User: The target is an ASCH domain-containing protein from Sphingobacterium. Where does this 65-residue minibinder sit on it?

Target: MEHINFSKNWNNKLDCEAFTTLRMPNERYKTGQVFEITLNEESKGCATLVAIKYINLEDITEYIARLDTGCSAEDCKNLIRDIYPKADFTQQRLAYLLFVKSKDN

Starting binder: MTFEEIKGLFEQHIASTKDPKKKAGYKKGLERAVKEKVSAQSLQNLALAAEFGVPIEKINRKANQ

Folding the sequences together gives this model.
Amino acid sequence: MEHINFSKNWNNKLDCEAFTTLRMPNERYKTGQVFEITLNEESKGCATLVAIKYINLEDITEYIARLDTGCSAEDCKNLIRDIYPKADFTQQRLAYLLFVKSKDN
Amino acid sequence: MTFEEIKGLFEQHIASTKDPKKKAGYKKGLERAVKEKVSAQSLQNLALAAEFGVPIEKINRKANQ
């Protein structure tokens, strides 16, 4: 099973039925794939990746930023720059991932 | 996020939507959500569906096989 870890529960989004994250592109991100969701390596259950968009850092809107991190667009962009300080975002797009949580049985 | 915060963001999204068919659909979806007094989480799901350009059914949960 694929795994995706979060270092902080930005916007309390991991408590929601659907949530997003912005990551570097990776071949493991396939729509329909189920991921184990962890917060600081502690399981928060599973979620299905239902949609992917590839966006430029500069194209992050208030809509994207507020729904994802609860931050302004500018603060959201700065968080991403801090996470990936060596990345050249004029040449590198982000994977904008939409997850929908599975219910526990 | 509160219902009112999400509603405000969705209104901004609608205002910036260029395709008149999509814009009208989002507007009707928001009006219905307000009229039916859906939860903040339901409105957020609608907002995310609109951002990704997917039908709300992709977010409304179904048991996976």
């Amino acid at each position: 099973m694929e795994h995706i870890n979060f270092s902080k529960n930005w916007n309390n989004k991991l408590d929601c039925e659907a949530f997003t994250t912005l990551r570097m592109p990776n071949e493991r991100y396939k729509t329909g794939q189920v991921f184990e969701i962890t917060l600081n390596e502690e399981s928060k259950g599973c979620a299905t990746l239902v949609a992917i968009k590839y966006i430029n850092l500069e194209d992050i809107t208030e809509y994207i930023a507020r729904l994802d991190t609860g931050c302004s667009a500018e603060d959201c962009k700065n968080l991403i720059r801090d996470i990936y300080p060596k990345a050249d975002f004029t040449q590198q797009r982000l994977a904008y991932l939409l997850f929908v949580k599975s219910k526990d049985n | 996020m509160t219902f009112e915060e999400i509603k405000g963001l969705f209104e901004q999204h609608i205002a910036s939507t260029k395709d008149p068919k999509k814009k009208a659909g989002y507007k009707k979806g928001l009006e219905r959500a307000v009229k039916e007094k859906v939860s903040a989480q339901s409105l957020q799901n609608l907002a995310l569906a609109a951002e990704f350009g997917v039908p709300i059914e992709k977010i409304n949960r179904k048991a996976n096989q």

Advisor: It covers a largely nonpolar patch formed by a target helix bearing Tyr63, Arg66 and Leu67 and strands bearing Ala18, Thr20, Tyr96, Leu98 and Val100. All structures and binding effects here are computed predictions, not measurements. Each trial makes substitutions in the parent, the best binder so far.

User: What do F10V and I59M do?

Advisor: Computed binding stays about level, so neither is kept. Valine in the binder's first helix gives up most of Phe10's contact with target Tyr63, while methionine in the fourth helix rests against target Leu98 and Val100, as isoleucine does.

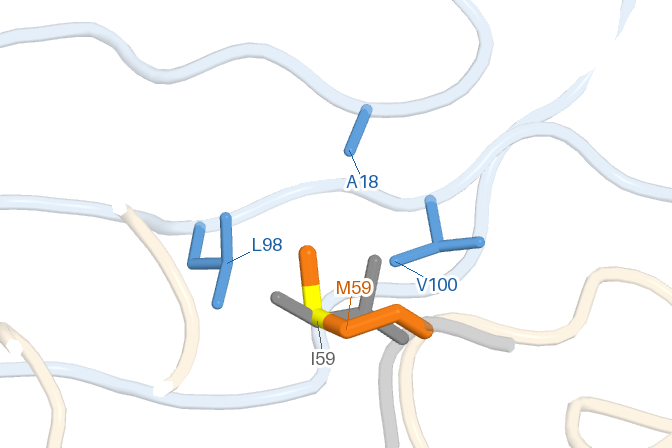
Binder I59M beside target Ala18, Leu98 and Val100, with the old side chain gray, the new one orange and target residues blue. Only one of the repeated predictions is pictured each time, with dashes for its possible hydrogen bonds; a bond that most other predictions lack is treated as absent in the text.

User: What about F52Y with N64R?

Advisor: This is expected to be a similar binder, and the parent stays. Binder Phe52, in the third helix, lies against target Thr20, Ala51 to Lys53, and Tyr96 to Leu98. Tyrosine preserves most of that and adds hydrogen bonds to the target backbone, without evident benefit. Binder position 64 makes no lasting contact either way.

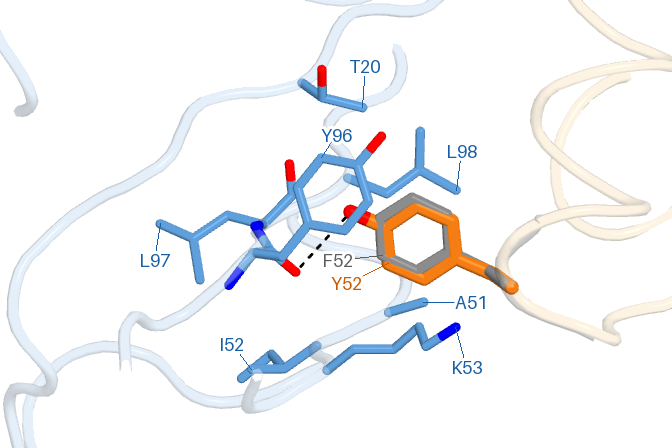
Binder F52Y among target Thr20, Lys53, Tyr96 and Leu98.

User: And L9K with L48E?

Advisor: Computed binding goes down sharply, and both are discarded. In the parent, binder Leu9 touches target Tyr63, Arg66 and Leu67, and binder Leu48 touches target Ala18, Leu67 and Leu98. The variant cannot be placed reliably on the target. Burying charges in this greasy patch is probably costly, though the blame cannot be divided.

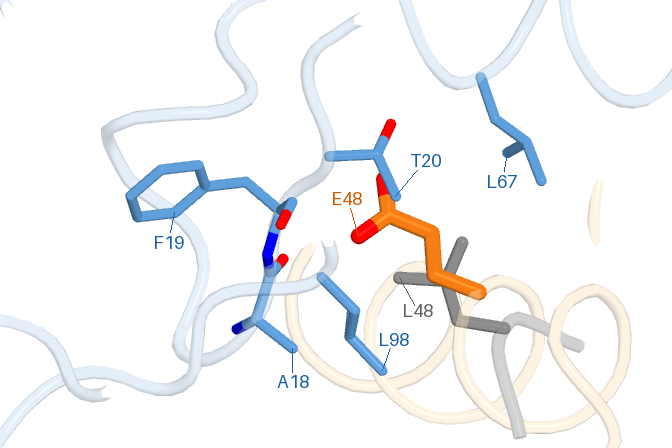
Binder L48E near target Ala18, Leu67 and Leu98.

User: How does M1Q fare?

Advisor: Predicted binding hardly moves, so methionine stays. The binder's first residue trades packing against target Arg66 and Leu67 for hydrogen bonds to target Asn11 and the Arg66 backbone, apparently an even exchange.

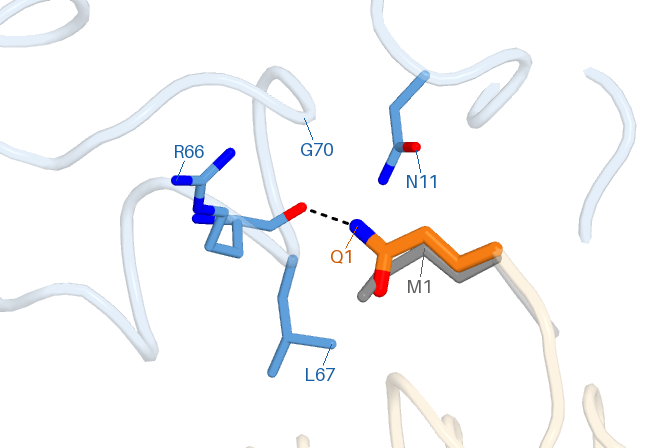
Binder M1Q with target Asn11, Arg66 and Leu67.

User: What happens with E51Y?

Advisor: Computed binding is about unchanged, and the parent stands. Binder Glu51, in the third helix, forms a salt bridge and a backbone hydrogen bond with target Lys53. Tyrosine loses both but lies against target Lys53, Tyr63, Ile64 and Tyr96, suggesting that the charge is dispensable.

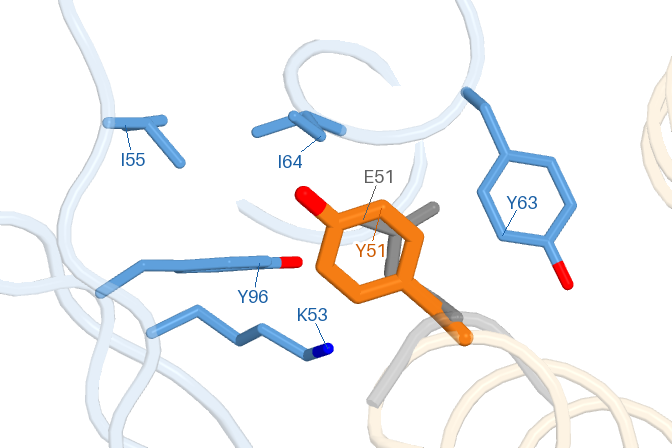
Binder E51Y beside target Lys53, Tyr63, Ile64 and Tyr96.

User: And L9W together with E51L?

Advisor: The pair is expected to bind about as well as the parent and is not kept. Binder Trp9 stays on the target helix, gaining Glu62 and losing Leu67. Binder Leu51 gives up the salt bridge but retains the backbone bond to target Lys53 and the surrounding packing.

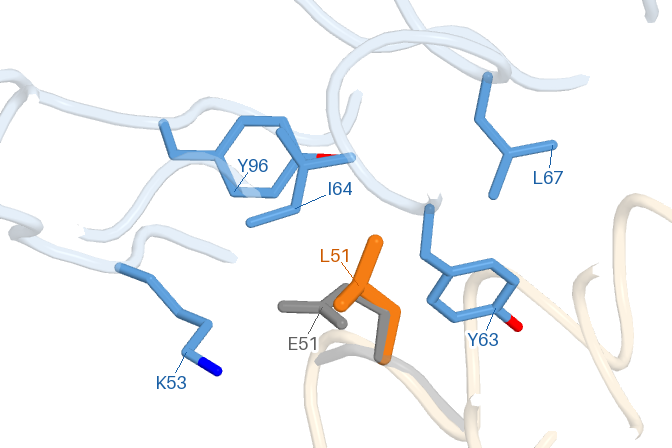
Binder E51L near target Lys53, Tyr63, Ile64 and Tyr96.

User: What does F10L do?

Advisor: Computed binding holds steady, leaving the parent in place. Like valine, leucine only grazes target Tyr63, so the ring of binder Phe10 seems to contribute little.

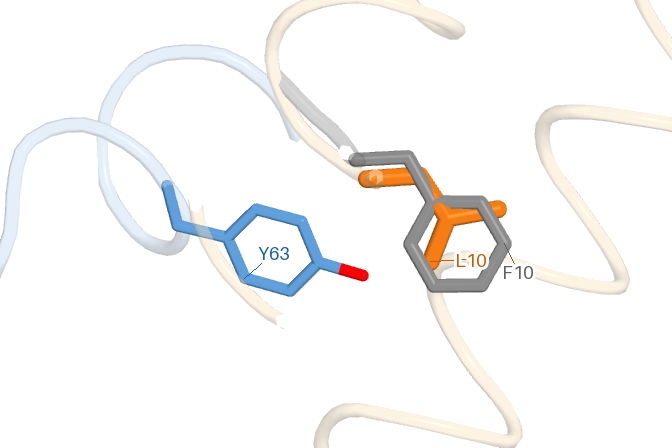
Binder F10L next to target Tyr63.

User: How about F52N with K58R?

Advisor: This is expected to be a weaker binder, so it is dropped. Of the ring's broad footprint, binder Asn52 keeps only target Tyr96 and Leu98. Binder Arg58 rests on target Val50, which the lysine just brushes. A small polar amide probably suits the nonpolar strand surface poorly, although the trial does not isolate it.

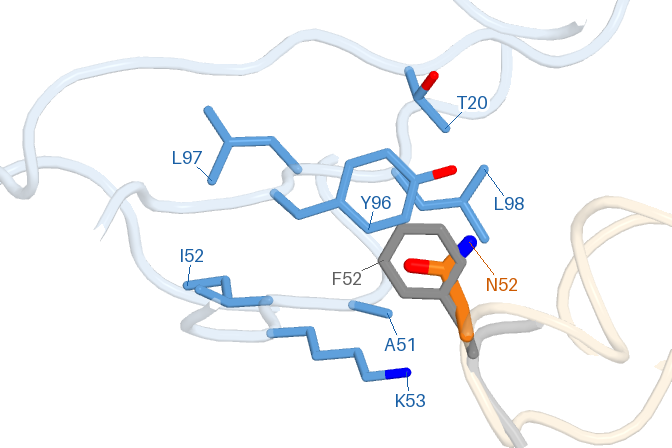
Binder F52N among target Thr20, Lys53, Tyr96 and Leu98.

User: What comes of Q44M?

Advisor: There is no real change in predicted binding, and glutamine stays. At this third-helix position, both side chains merely skim target Cys16 and Leu67, so methionine presumably buries little extra surface.

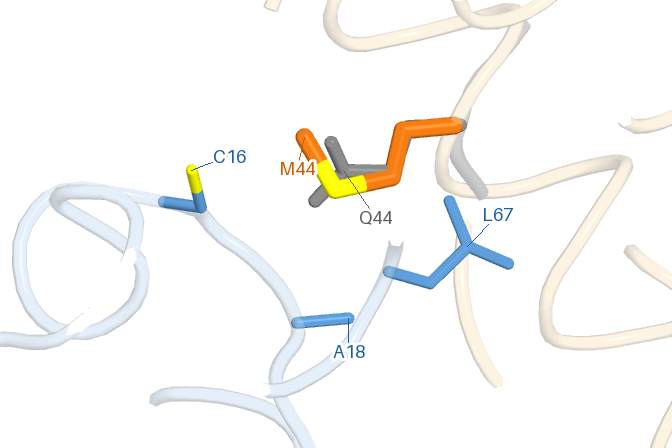
Binder Q44M with target Cys16, Ala18 and Leu67.

User: And Q44R with L48K?

Advisor: Computed binding goes down, and the parent remains. Binder Arg44 hydrogen-bonds to the target backbone at Asn11 and Leu67, and binder Lys48 bonds to target Thr20 and Tyr96. Yet the lysine also sits against target Leu67 and Leu98, where those bonds may not repay stripping water from a charge. That fits the L48E trial, though both involve a second substitution.

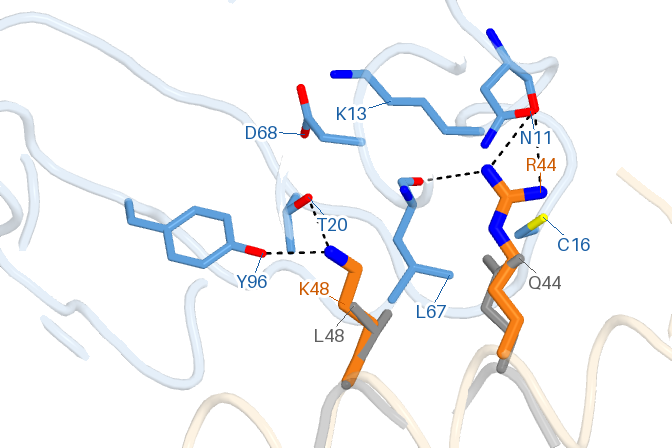
Binder L48K and Q44R near target Asn11, Thr20, Leu67 and Tyr96.

User: What about L9A with A47E?

Advisor: A weaker binder is expected, so neither carries forward. Binder Ala9 still reaches target Tyr63 but loses Arg66 and Leu67. Binder Glu47 hydrogen-bonds to that tyrosine, which Ala47 does through its backbone. Lost packing or the added charge could be responsible, and a new salt bridge from binder Glu5 to target Arg66 does not compensate.

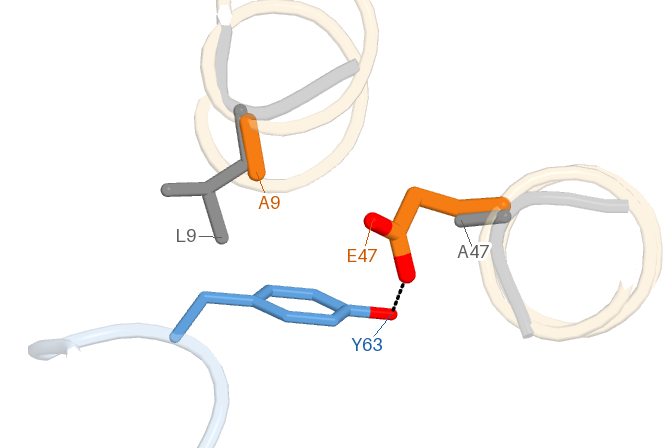
Binder L9A and A47E around target Tyr63, with the old binder laid onto the new pose.

User: What do T17V and K62I do?

Advisor: Computed binding goes up substantially, and this becomes the parent. Binder position 17, in a loop, has no lasting contact before or after. Nor does binder Lys62, but isoleucine there settles onto target Thr48 and Val100. Nearby, binder Ala63 meets target Glu17, and binder Gln65 pairs backbones with target Lys103. A nonpolar anchor for the fourth helix is a plausible explanation, though T17V may contribute.

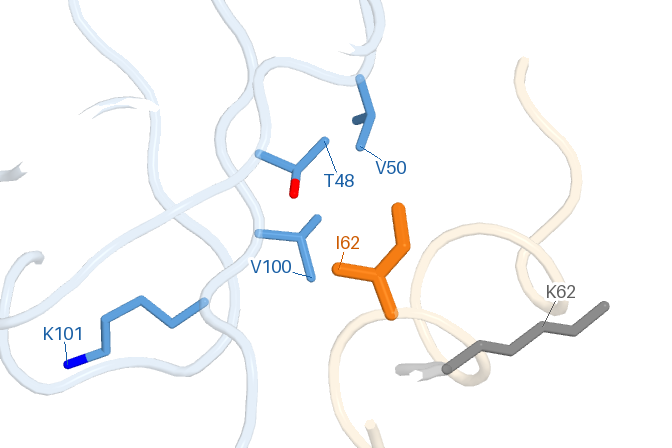
Binder K62I beside target Thr48, Val50 and Val100.

User: How do A63Q and Q65R fare?

Advisor: They are expected to make a weaker binder than the new parent and are set aside. Binder Gln63 adds a hydrogen bond to target Glu17, but binder Arg65 loses the backbone pairing with target Lys103. A loosened tail may outweigh the gain.

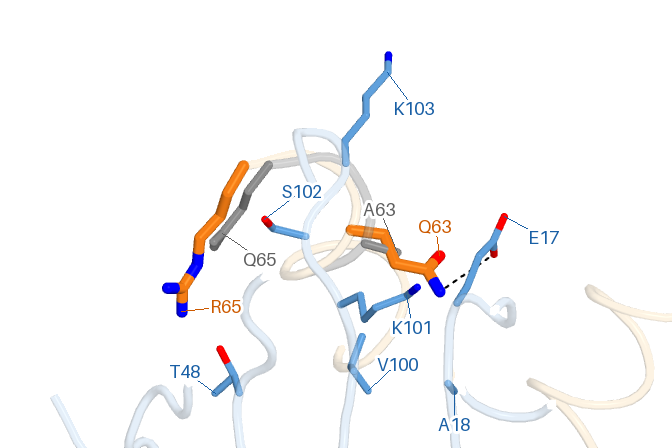
Binder A63Q and Q65R near target Glu17, Val100 and Lys103.

User: And F52Q with K58V?

Advisor: Computed binding goes down, so the parent is retained. Binder Gln52 loses the ring's contacts with target Thr20 and Leu97, while binder Val58 touches target Val50 without the lysine's hydrogen bond to its backbone. Either could matter, but the result echoes the earlier amide at binder position 52.

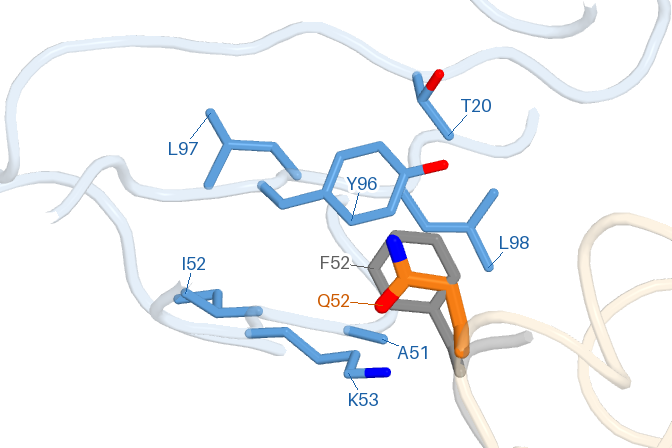
Binder F52Q among target Thr20, Ala51, Tyr96 and Leu98.

User: What does V54R do?

Advisor: It is expected to give a much weaker binder and is rejected. Binder Val54, in a loop, lightly touches target Ala51 and Leu98. Arginine bonds to the backbone of target Val50, while binder Lys58 loses its own bond there and binder Asn45 loses one to target Glu17. The long, charged side chain seems to disturb the surrounding interface.

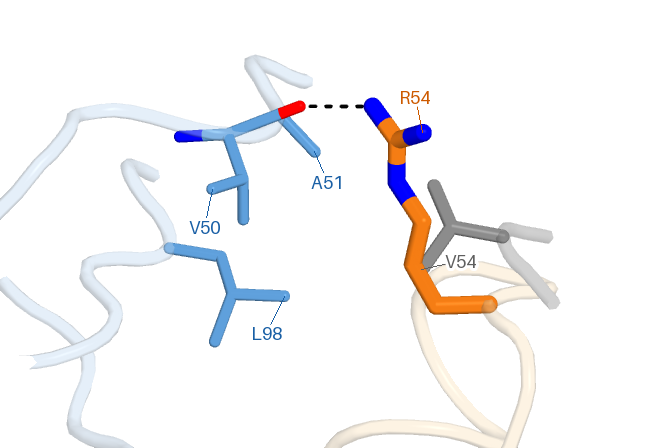
Binder V54R with target Val50, Ala51 and Leu98.

User: What about E51I?

Advisor: Computed binding goes up, making this the parent. Isoleucine loses the salt bridge but keeps the backbone bond to target Lys53 and the packing on target Tyr63, which gains hydrogen bonds from binder His13 and Ser16. Tyrosine and leucine bring no gain here, so removing the charge seems insufficient. Isoleucine's branching near the backbone may help, but those trials use a different parent.

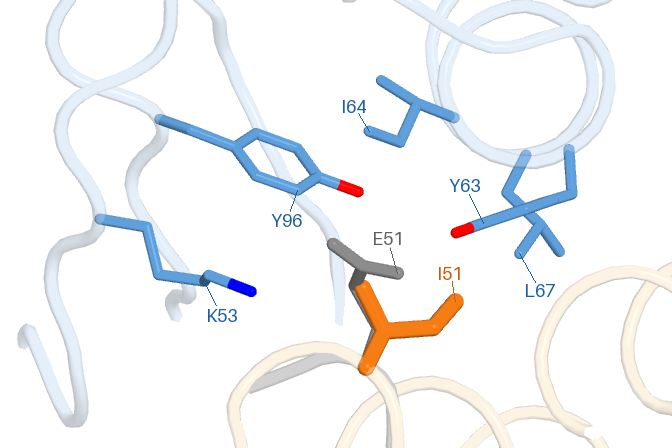
Binder E51I beside target Lys53, Tyr63, Ile64 and Tyr96.

User: And F52V?

Advisor: Computed binding is roughly the same, and phenylalanine stays. Binder Val52 touches only target Tyr96 and Leu98, while binder Ile51 picks up target Ile64 and Tyr96. Asparagine has the same reduced footprint in a variant predicted to be weaker, so nonpolar character may matter more than size.

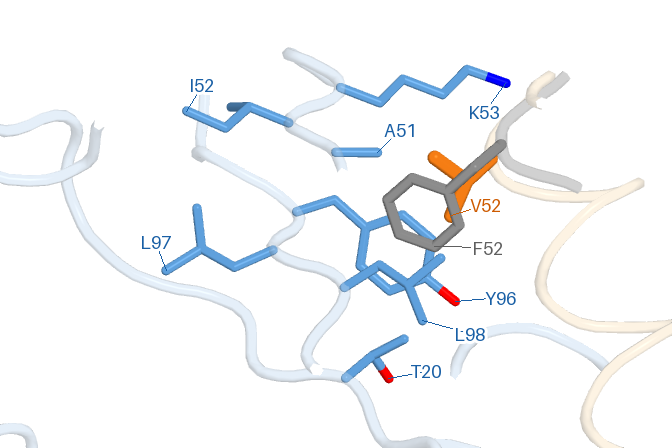
Binder F52V among target Thr20, Lys53, Tyr96 and Leu98.

User: Which design is best overall?

Advisor: The one carrying T17V, E51I and K62I, which is expected to be a far stronger binder than the start and has a confidently predicted interface.

Final binder: MTFEEIKGLFEQHIASVKDPKKKAGYKKGLERAVKEKVSAQSLQNLALAAIFGVPIEKINRIANQ

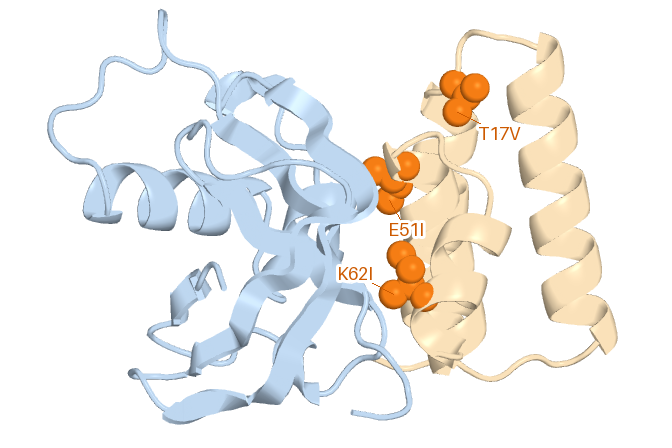
The whole final complex, with the target pale blue, the binder pale orange and side chains that differ from the start as orange spheres.

User: What does this target want from a binder?

Advisor: The predictions favor nonpolar side chains across the site: binder Leu9 on target Tyr63 and Leu67, binder Leu48 between target Leu67 and Leu98, binder Ile51 on target Tyr63, and binder Ile62 on target Thr48 and Val100. Binder position 52 accepts an aromatic ring or valine over target Tyr96 and Leu98.

Around that core, the favored design has hydrogen bonds from binder His13 and Ser16 to target Tyr63, from binder Asn45 to target Glu17, and from binder Lys58 and Gln65 to the target backbone. Binder positions 1, 10 and 44 tolerate some change.

The predictions argue against arginine at binder position 54. Less certainly, because the substitutions come in pairs, they disfavor charge at binder positions 9, 47 and 48, alanine at 9, polar amides at 52, and disturbing the tail's backbone pairing. Extra hydrogen bonds appear to be a poor trade for nonpolar packing at the center of this site.